Substitutions in a minibinder against acyl carrier protein

Our target is acyl carrier protein from Lactobacillus johnsonii.

Target sequence: MTEEEIFNKIADMISERFSIDRDKITKDLNFQNDLDADSIDFVELVMDLEDTFGAEIPDDDAEKLQTVGEAVEYIKSHQN

Starting binder sequence: SSPEVEAFARVARKRPERMIEVYRFLKSKAGEAALSSIGLLKILVDYYQENGGKNFDRLVATSTRLFEKIVAKLTPEERAAALAALKRIAQ

Computed backbone of the complex, before any changes:
């Protein structure tokens, strides 16, 4: 998948789960600070990412993935 | 649904205050492959302790989904030990 395809999948997932306008979702969006998400939402989001992209995200890498852009780069570098 | 997942859901619903014991057992017994998923479970245990019964049905459902992922990463020996521990904690 290209970087753009990965971003679009993540952005669509966030838009649907949090009812946020698609145009407001950028690579700078912070999962915990910008989404008004509780801890249940965060755990669900991490699981959805793993299920969608088939990648397991180790705990120490998950702590580093604070923004959409960081998630895109992680997935791009770990696909196939 | 597996016996392990059913036993987990029973503890989560009947003894949510004892889910910290489930986390501690899994952390002490599971191999490295499951550690990331077990770390996510701690987040949900802390949520319950901080918020009580708020969002309880969501919490149980999310925790159970997460436990399915943990079980998938356990050896047969680890699964058997987890089932025994869950049955003890449910009592």
């Amino acid at each position: 998948m290209t970087e753009e395809e990965i971003f679009n999948k993540i952005a669509d997932m966030i838009s649907e789960r949090f009812s946020i306008d698609r145009d407001k979702i950028t690579k700078d969006l912070n999962f915990q600070n910008d989404l008004d998400a509780d801890s249940i939402d965060f755990v669900e989001l991490v699981m959805d990412l793993e299920d969608t992209f088939g990648a397991e995200i180790p705990d120490d890498d998950a702590e580093k993935l604070q923004t959409v852009g960081e998630a895109v780069e992680y997935i791009k570098s770990h696909q196939n | 649904s597996s016996p392990e997942v059913e036993a987990f859901a029973r503890v989560a619903r009947k003894r949510p205050e004892r889910m910290i014991e489930v986390y501690r057992f899994l952390k002490s017994k599971a191999g490295e492959a499951a550690l990331s998923s077990i770390g996510l479970l701690k987040i949900l245990v802390d949520y319950y302790q901080e918020n009580g019964g708020k969002n309880f049905d969501r919490l149980v459902a999310t925790s159970t989904r997460l436990f399915e992922k943990i079980v998938a990463k356990l050896t047969p020996e680890e699964r058997a030990a987890a089932l025994a521990a869950l049955k003890r904690i449910a009592q």

Every structure and outcome we discuss is a computed prediction, and none is a laboratory measurement.

Round 1. We change the binder's leucine 66 to phenylalanine, and the predicted affinity holds steady. On helix 4, the leucine rests against the target's Met47, and the larger ring reaches Val43 too. Binder residues 36, 38 and 39 gain backbone hydrogen bonds to target Asp59, but binder Ile43 loses target Val43, and binder Lys73 its salt bridge to target Glu56. Perhaps these shifts cancel. We keep the starting design.

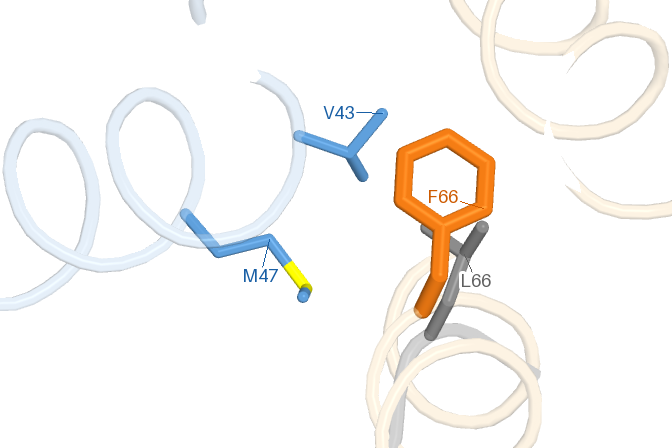
Leucine 66 to phenylalanine beside target Val43 and Met47, with old side chains in gray, new ones in orange and target residues in blue. Only one of the repeated predictions is pictured each time, with dashes for its possible hydrogen bonds; the discussion ignores those that don't recur across predictions.

Round 2. We change alanine 33 to methionine, leucine 35 to valine, serine 37 to lysine and lysine 73 to arginine. This mutant is predicted to bind more avidly than the starting design. On helix 3, Lys37 forms a salt bridge with target Glu50, where serine had no lasting contact. Binder Met33 and Val35 make no consistent contact, Arg73 bridges to target Glu56 as lysine did, and binder Thr62 gains target Val43. The new charge pair is a plausible cause, though this round cannot isolate it. All four substitutions carry forward.

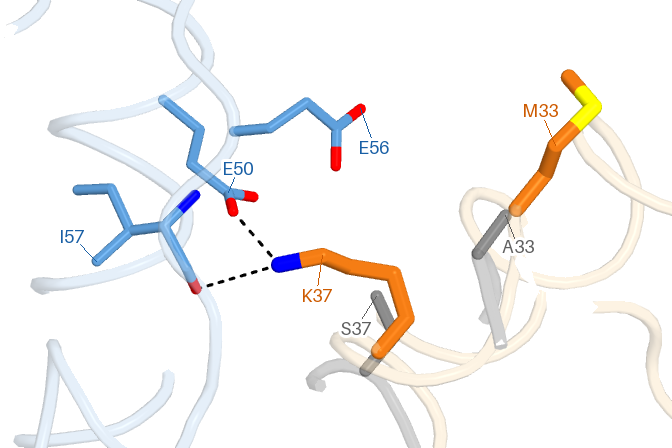
Serine 37 to lysine and alanine 33 to methionine, with target Glu50, Glu56 and Ile57.

Round 3. Arginine 58 to tyrosine: predicted binding improves over the best design so far. The arginine, on helix 4, makes salt bridges with the target's Asp38 and Asp41 and lies against Ile40. Tyrosine gives up those bridges, but keeps Ile40, leans on Glu44 and hydrogen bonds to Asp41. A ring that covers surface while offering a polar tip seems to suit this mixed patch. We keep Tyr58.

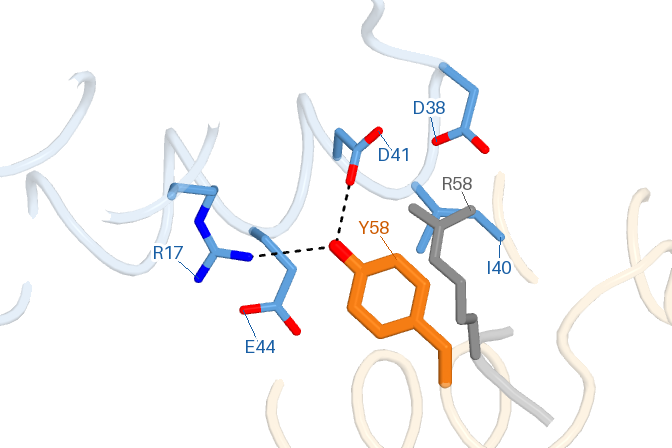
Arginine 58 to tyrosine, with target Asp38, Ile40, Asp41 and Glu44.

Round 4. We change leucine 40 to serine, leucine 59 to alanine, arginine 65 to serine and leucine 66 to lysine. Predicted recognition of the target is far poorer, and the variant cannot be placed reliably. The three leucines had covered the target's Val43, Ile40 and Met47, respectively, while binder Arg65 paired with target Glu44, Asp48 and Asp51. Removing nonpolar cover and charge pairing together probably costs too much, though we cannot apportion the blame. We discard the set.

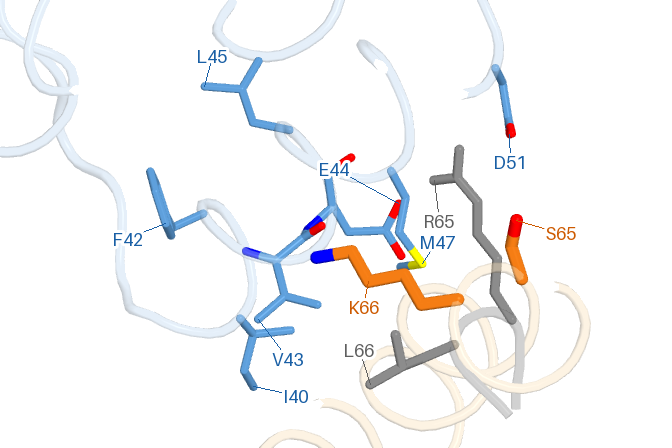
Arginine 65 to serine and leucine 66 to lysine, laid onto the earlier design's pose, with target Val43, Glu44, Met47 and Asp51.

Round 5. For the variant with isoleucine 43 to valine and leucine 66 to glycine, predicted affinity declines sharply. Again no dependable binding position emerges. Binder Ile43 had touched target Ser39, and binder Leu66 target Met47. Both side chains shrink, and glycine also tends to destabilize helices, so either packing or helix stability may suffer. Neither substitution stays.

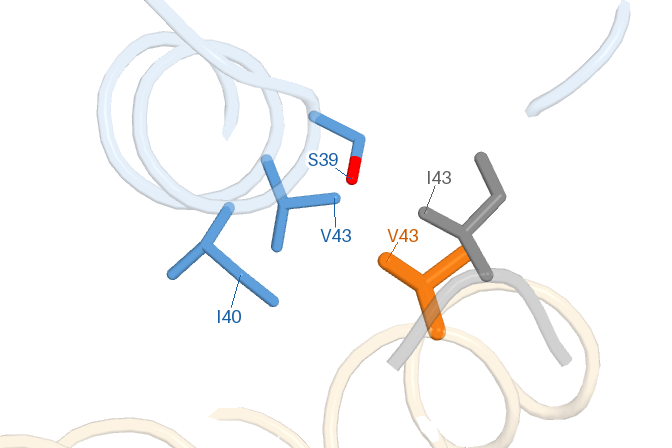
Isoleucine 43 to valine, with target Ser39, Ile40 and Val43.

Round 6. We change isoleucine 38 to phenylalanine, leucine 40 to glutamine, isoleucine 43 to leucine and leucine 66 to phenylalanine. This mutant is expected to bind less avidly than the best design so far. Binder Gln40 keeps target Val43 and adds hydrogen bonds to target Asp59, while binder residue 38 loses its backbone bond to that aspartate. Binder Leu43 still meets target Ser39, and Phe66 behaves as in round 1, but binder Thr62 loses target Val43. Burying a polar glutamine may cost more than its bonds repay, although the other changes could contribute. We drop all four.

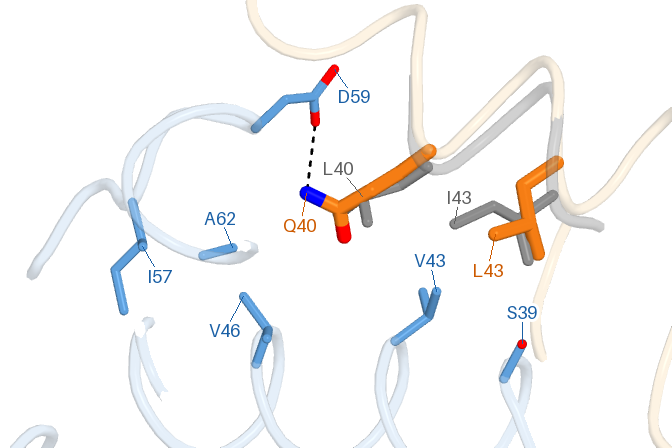
Leucine 40 to glutamine and isoleucine 43 to leucine, with target Ser39, Val43 and Asp59.

Round 7. Leucine 40 to aspartate with tyrosine 47 to valine: predicted binding deteriorates greatly. Binder Asp40 gives up target Val43 and puts a negative charge near target Asp59, which also loses its backbone bond with binder Ser36. Further along helix 3, Val47 keeps target Ile40 but no longer reaches Ser39. Repulsion from this acidic target is a likely factor, and the smaller side chain at 47 may add to it. The pair is set aside.

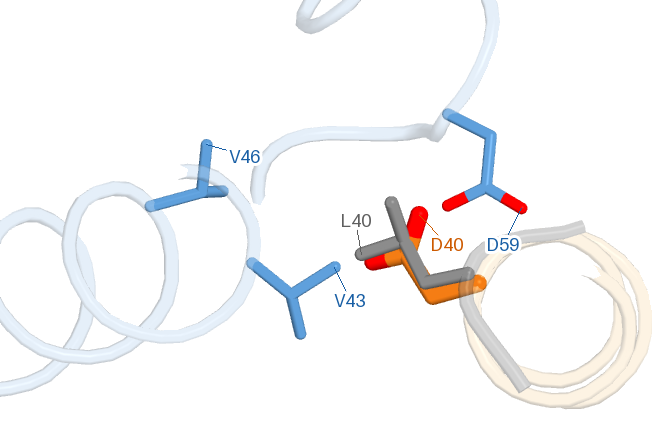
Leucine 40 to aspartate, with target Val43, Val46 and Asp59.

Round 8. In the variant with tyrosine 47 to phenylalanine and arginine 65 to lysine, modelled recognition is far poorer than in the best design so far. Yet Phe47 still meets the target's Ser39 and Ile40, and Lys65 keeps the target's Met47 and the salt bridges to Glu44, Asp48 and Asp51, while avoiding the like charge of Arg17. Binder Thr62 loses target Val43, but the contacts hardly explain so large a fall. We retain Tyr47 and Arg65.

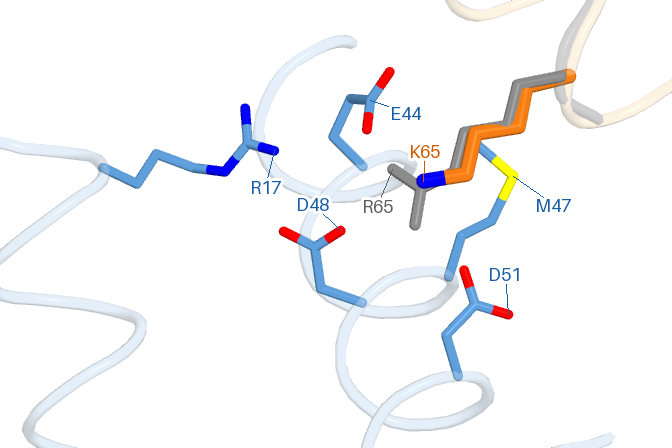
Arginine 65 to lysine, with target Arg17, Glu44, Met47, Asp48 and Asp51.

Round 9. We change leucine 44 to isoleucine, arginine 65 to valine, lysine 69 to arginine and arginine 73 to glutamine. Predicted affinity declines steeply, with no trustworthy model of the complex. Binder Leu44 had sat against target Ile40 and Val43, and binder Lys69 had paired with target Glu50 and Asp51. Positions 65 and 73 both lose their positive charge, which plausibly weakens helix 4's attraction to the target's acidic residues. None of this carries forward.

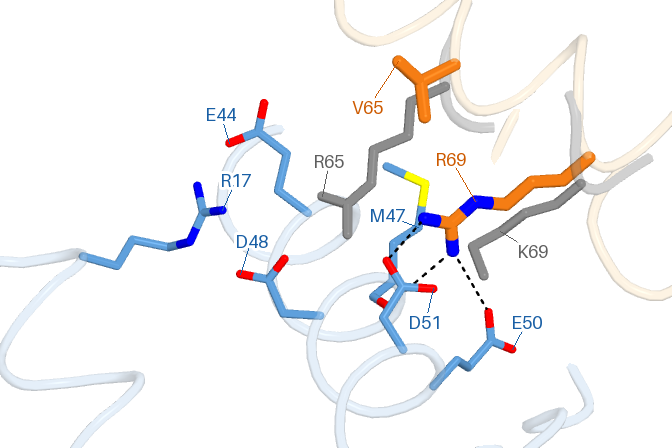
Lysine 69 to arginine and arginine 65 to valine, with target Glu44, Met47, Asp48, Glu50 and Asp51.

Round 10. The tyrosine 58 to tryptophan mutant is predicted to bind less avidly than the best design so far. The bigger ring spreads over the target's Asp38, Ile40, Asp41 and Glu44, and its hydrogen bond moves from Asp41 to Glu44. Meanwhile binder Arg65 loses its bridge to target Glu44, and binder Thr62 loses target Val43. The extra bulk appears to disturb its neighbors, so Tyr58 stays.

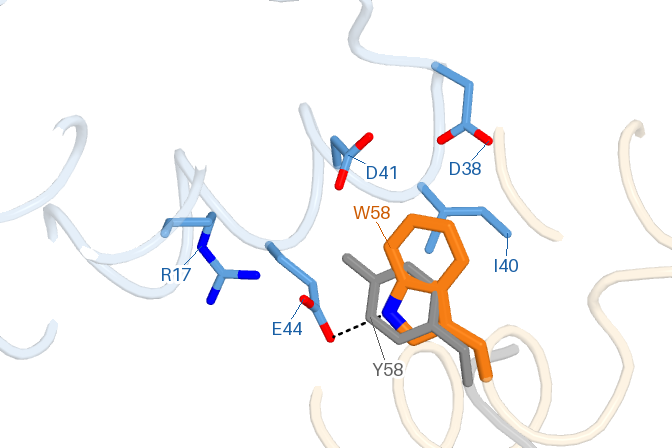
Tyrosine 58 to tryptophan, with target Asp38, Ile40, Asp41 and Glu44.

Round 11. Lysine 37 to leucine: computed binding deteriorates severely. The lysine bridges to target Glu50 and hydrogen bonds to the backbone of target Ile57, whereas leucine only grazes Glu50. Binder Ser36 and Gly39 also lose their backbone bonds to target Asp59, and binder Lys69 its bridge to Glu50. This single substitution suggests that the charged tip anchors this end of helix 3, and it supports our reading of round 2. We keep Lys37.

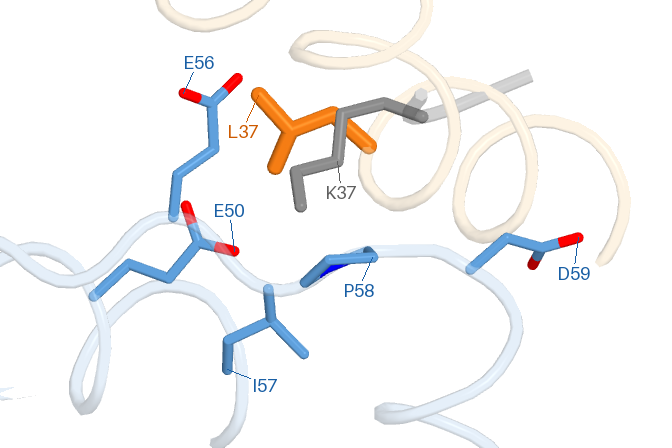
Lysine 37 to leucine, with target Glu50, Ile57 and Asp59.

Round 12. In the variant with leucine 40 to tyrosine and tyrosine 58 to arginine, predicted recognition is improved over the best design so far. Leucine reached only target Val43. Tyr40 nestles among the target's Phe42, Val43, Val46, Pro58, Asp59 and Ala62, and hydrogen bonds to the backbone of Ile57, Pro58 and Asp59. Binder Arg58 restores the bridges to target Asp38 and Asp41. Because this variant differs from the weaker round 2 design only at position 40, we can credit Tyr40, whose ring and hydroxyl seem to match a nonpolar pocket edged with backbone. Both substitutions carry forward.

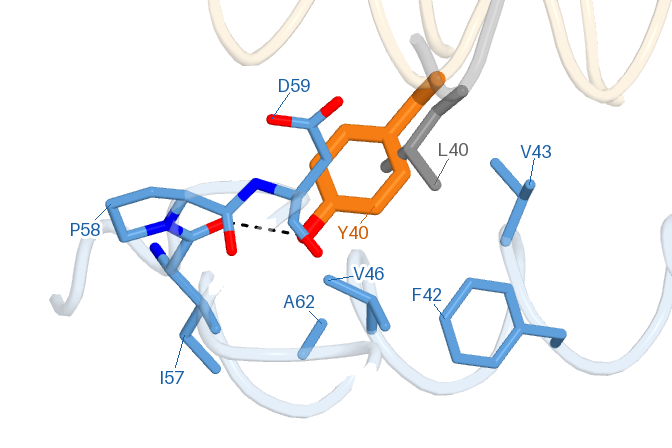
Leucine 40 to tyrosine, with target Phe42, Val43, Val46, Ile57, Pro58, Asp59 and Ala62.

Round 13. We change methionine 33 to asparagine, tyrosine 40 to tryptophan, leucine 44 to phenylalanine and arginine 58 to isoleucine, and predicted affinity declines heavily. Binder Trp40 loses the backbone hydrogen bonds, along with target Phe42 and Pro58. Binder Ile58 abandons the aspartate bridges and merely brushes target Glu44. The binder's Asn33 and Phe44 largely repeat their predecessors' contacts. The losses at 40 and 58 are the likeliest causes, apparently not offset by a new bridge from binder Lys54 to target Asp38. We discard the set.

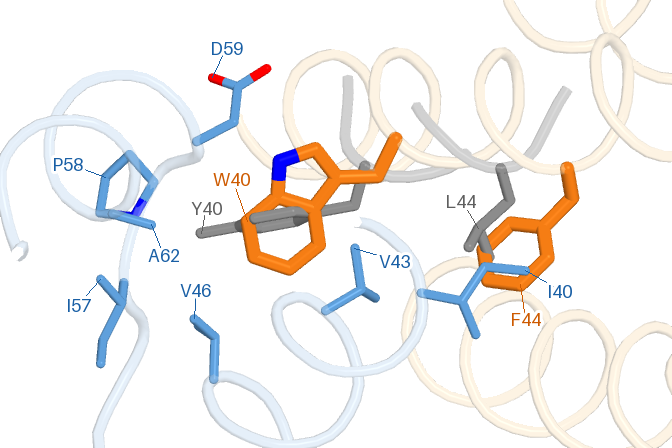
Tyrosine 40 to tryptophan and leucine 44 to phenylalanine, with target Ile40, Val43, Val46, Pro58, Asp59 and Ala62.

Round 14. The mutant with serine 36 to arginine and tyrosine 40 to arginine is expected to bind less avidly than the best design so far. Binder Arg36 still touches target Pro58 and adds a backbone bond to Asp59. Binder Arg40 bridges to the target's Glu50 and Asp59 and keeps Val43, Val46 and the Ile57 backbone, but loses Phe42, Pro58 and Ala62. Extra salt bridges seem a poor exchange for a filled pocket, though position 36 could matter too. Neither stays.

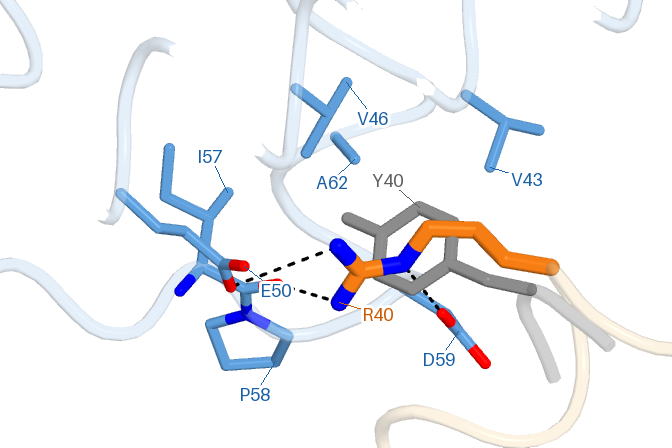
Tyrosine 40 to arginine, with target Val43, Val46, Glu50, Ile57 and Asp59.

Round 15. Arginine 73 to histidine: predicted binding holds steady. On helix 4, the salt bridge to target Glu56 becomes a hydrogen bond, suggesting that a polar partner suffices here without a full charge. With no clear gain, Arg73 remains.

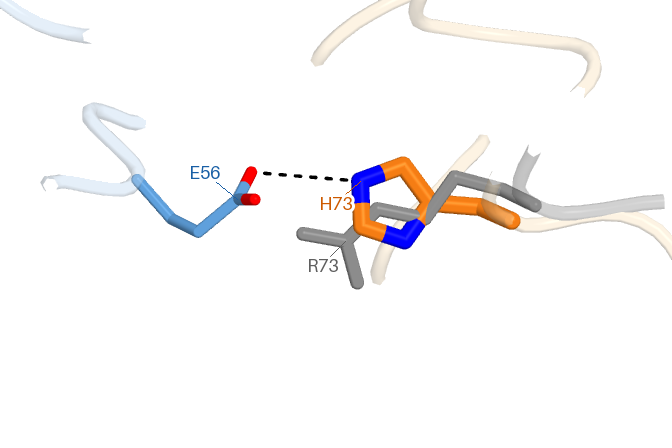
Arginine 73 to histidine, with target Glu56.

Round 16. We change leucine 44 to aspartate, arginine 58 to methionine, threonine 62 to tryptophan and leucine 66 to isoleucine. Predicted recognition is far poorer, and the binder finds no reliable position. Aspartate puts charge where leucine covered the target's Ile40 and Val43, and methionine cannot bridge to its Asp38 and Asp41. Tryptophan may crowd threonine's place among target Ile40, Val43 and Glu44, while isoleucine reshapes the side chain facing target Met47. Any of these could contribute, and we keep none.

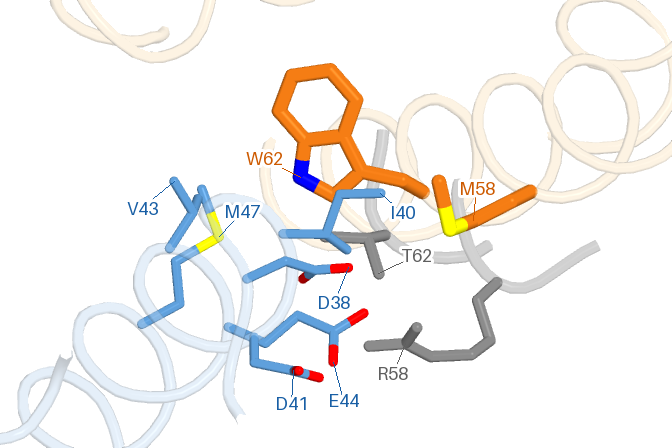
Threonine 62 to tryptophan and arginine 58 to methionine, with target Asp38, Ile40, Asp41, Val43 and Glu44.

Round 17. For the threonine 62 to valine variant, predicted affinity is about unchanged. Valine has nearly the same shape and keeps the contacts with target Ile40, Val43 and Glu44, but cannot hydrogen bond to Glu44. We infer that shape matters more here than the hydroxyl. Thr62 stays.

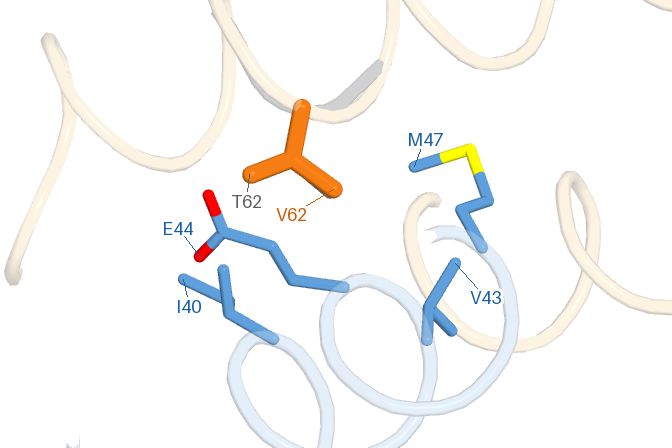
Threonine 62 to valine, with target Ile40, Val43 and Glu44.

Round 18. The mutant with lysine 69 to arginine and arginine 73 to lysine is predicted to bind about as well as the best design so far. Binder residue 69 still lies against target Met47 and bridges to Glu50 and Asp51, and residue 73 still pairs with target Glu56. Either long, positive side chain seems to serve, and we leave the design as it is.

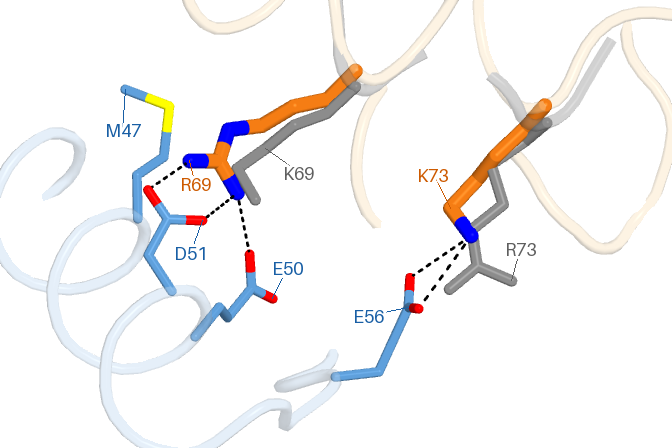
Lysine 69 to arginine and arginine 73 to lysine, with target Met47, Glu50, Asp51 and Glu56.

Round 19. Asparagine 55 to serine with threonine 62 to serine: predicted binding deteriorates. In a binder loop, residue 55 loses its faint contact with target Asp38 and Ile40. Binder Ser62 keeps the hydrogen bond to target Glu44 but loses Ile40 and Val43, and binder Tyr40 and Ile43 slip away from target Phe42. Alongside round 17, this points toward threonine's methyl group, though the loop change may share the blame. We keep neither.

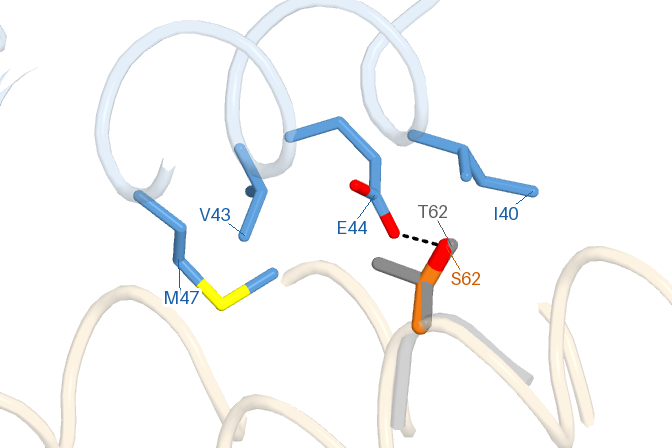
Threonine 62 to serine, with target Ile40, Val43 and Glu44.

The best design overall comes from round 12 and is predicted to bind far better than the start, with a confidently modelled interface. It carries Met33, Val35, Lys37, Tyr40 and Arg73, with position 58 back at its original arginine.

Final binder sequence: SSPEVEAFARVARKRPERMIEVYRFLKSKAGEMAVSKIGYLKILVDYYQENGGKNFDRLVATSTRLFEKIVARLTPEERAAALAALKRIAQ

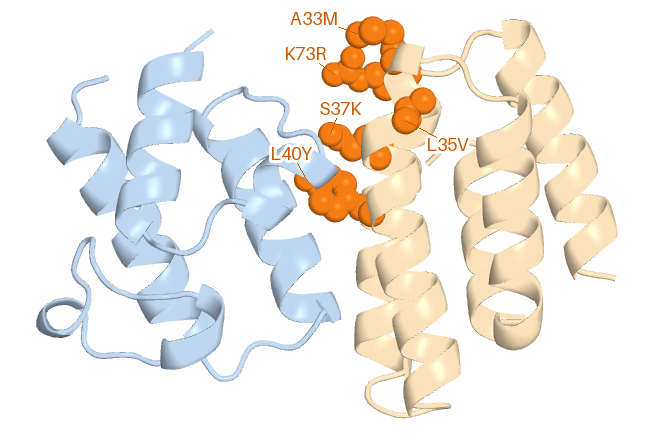
The whole final complex, with the target pale blue, the binder pale orange and side chains that differ from the start as orange spheres.

So what does this target want? The predictions favor nonpolar cover over its Ile40, Val43 and Met47, supplied by binder Ile43, Leu44, Tyr47, Leu59 and Leu66, with a small branched threonine or valine at 62. At binder position 40 they favor tyrosine, which fills the pocket beside target Val46 and bonds to the neighboring backbone.

Around that core, they favor partners for the target's acidic residues: lysine at binder position 37 for Glu50, arginine at 65 for Glu44, Asp48 and Asp51, and a positive side chain at 69 for Glu50 and Asp51. Binder position 73 accepts arginine, lysine or histidine. At 58, arginine serves and tyrosine does better alongside Leu40, but Tyr58 with Tyr40 remains untested.

The predictions disfavor a nonpolar replacement for Lys37 and tryptophan at 58. From combined substitutions, and so less certainly, they also warn against acidic residues at binder positions 40 and 44, smaller side chains in the core, and tryptophan at 40 or 62.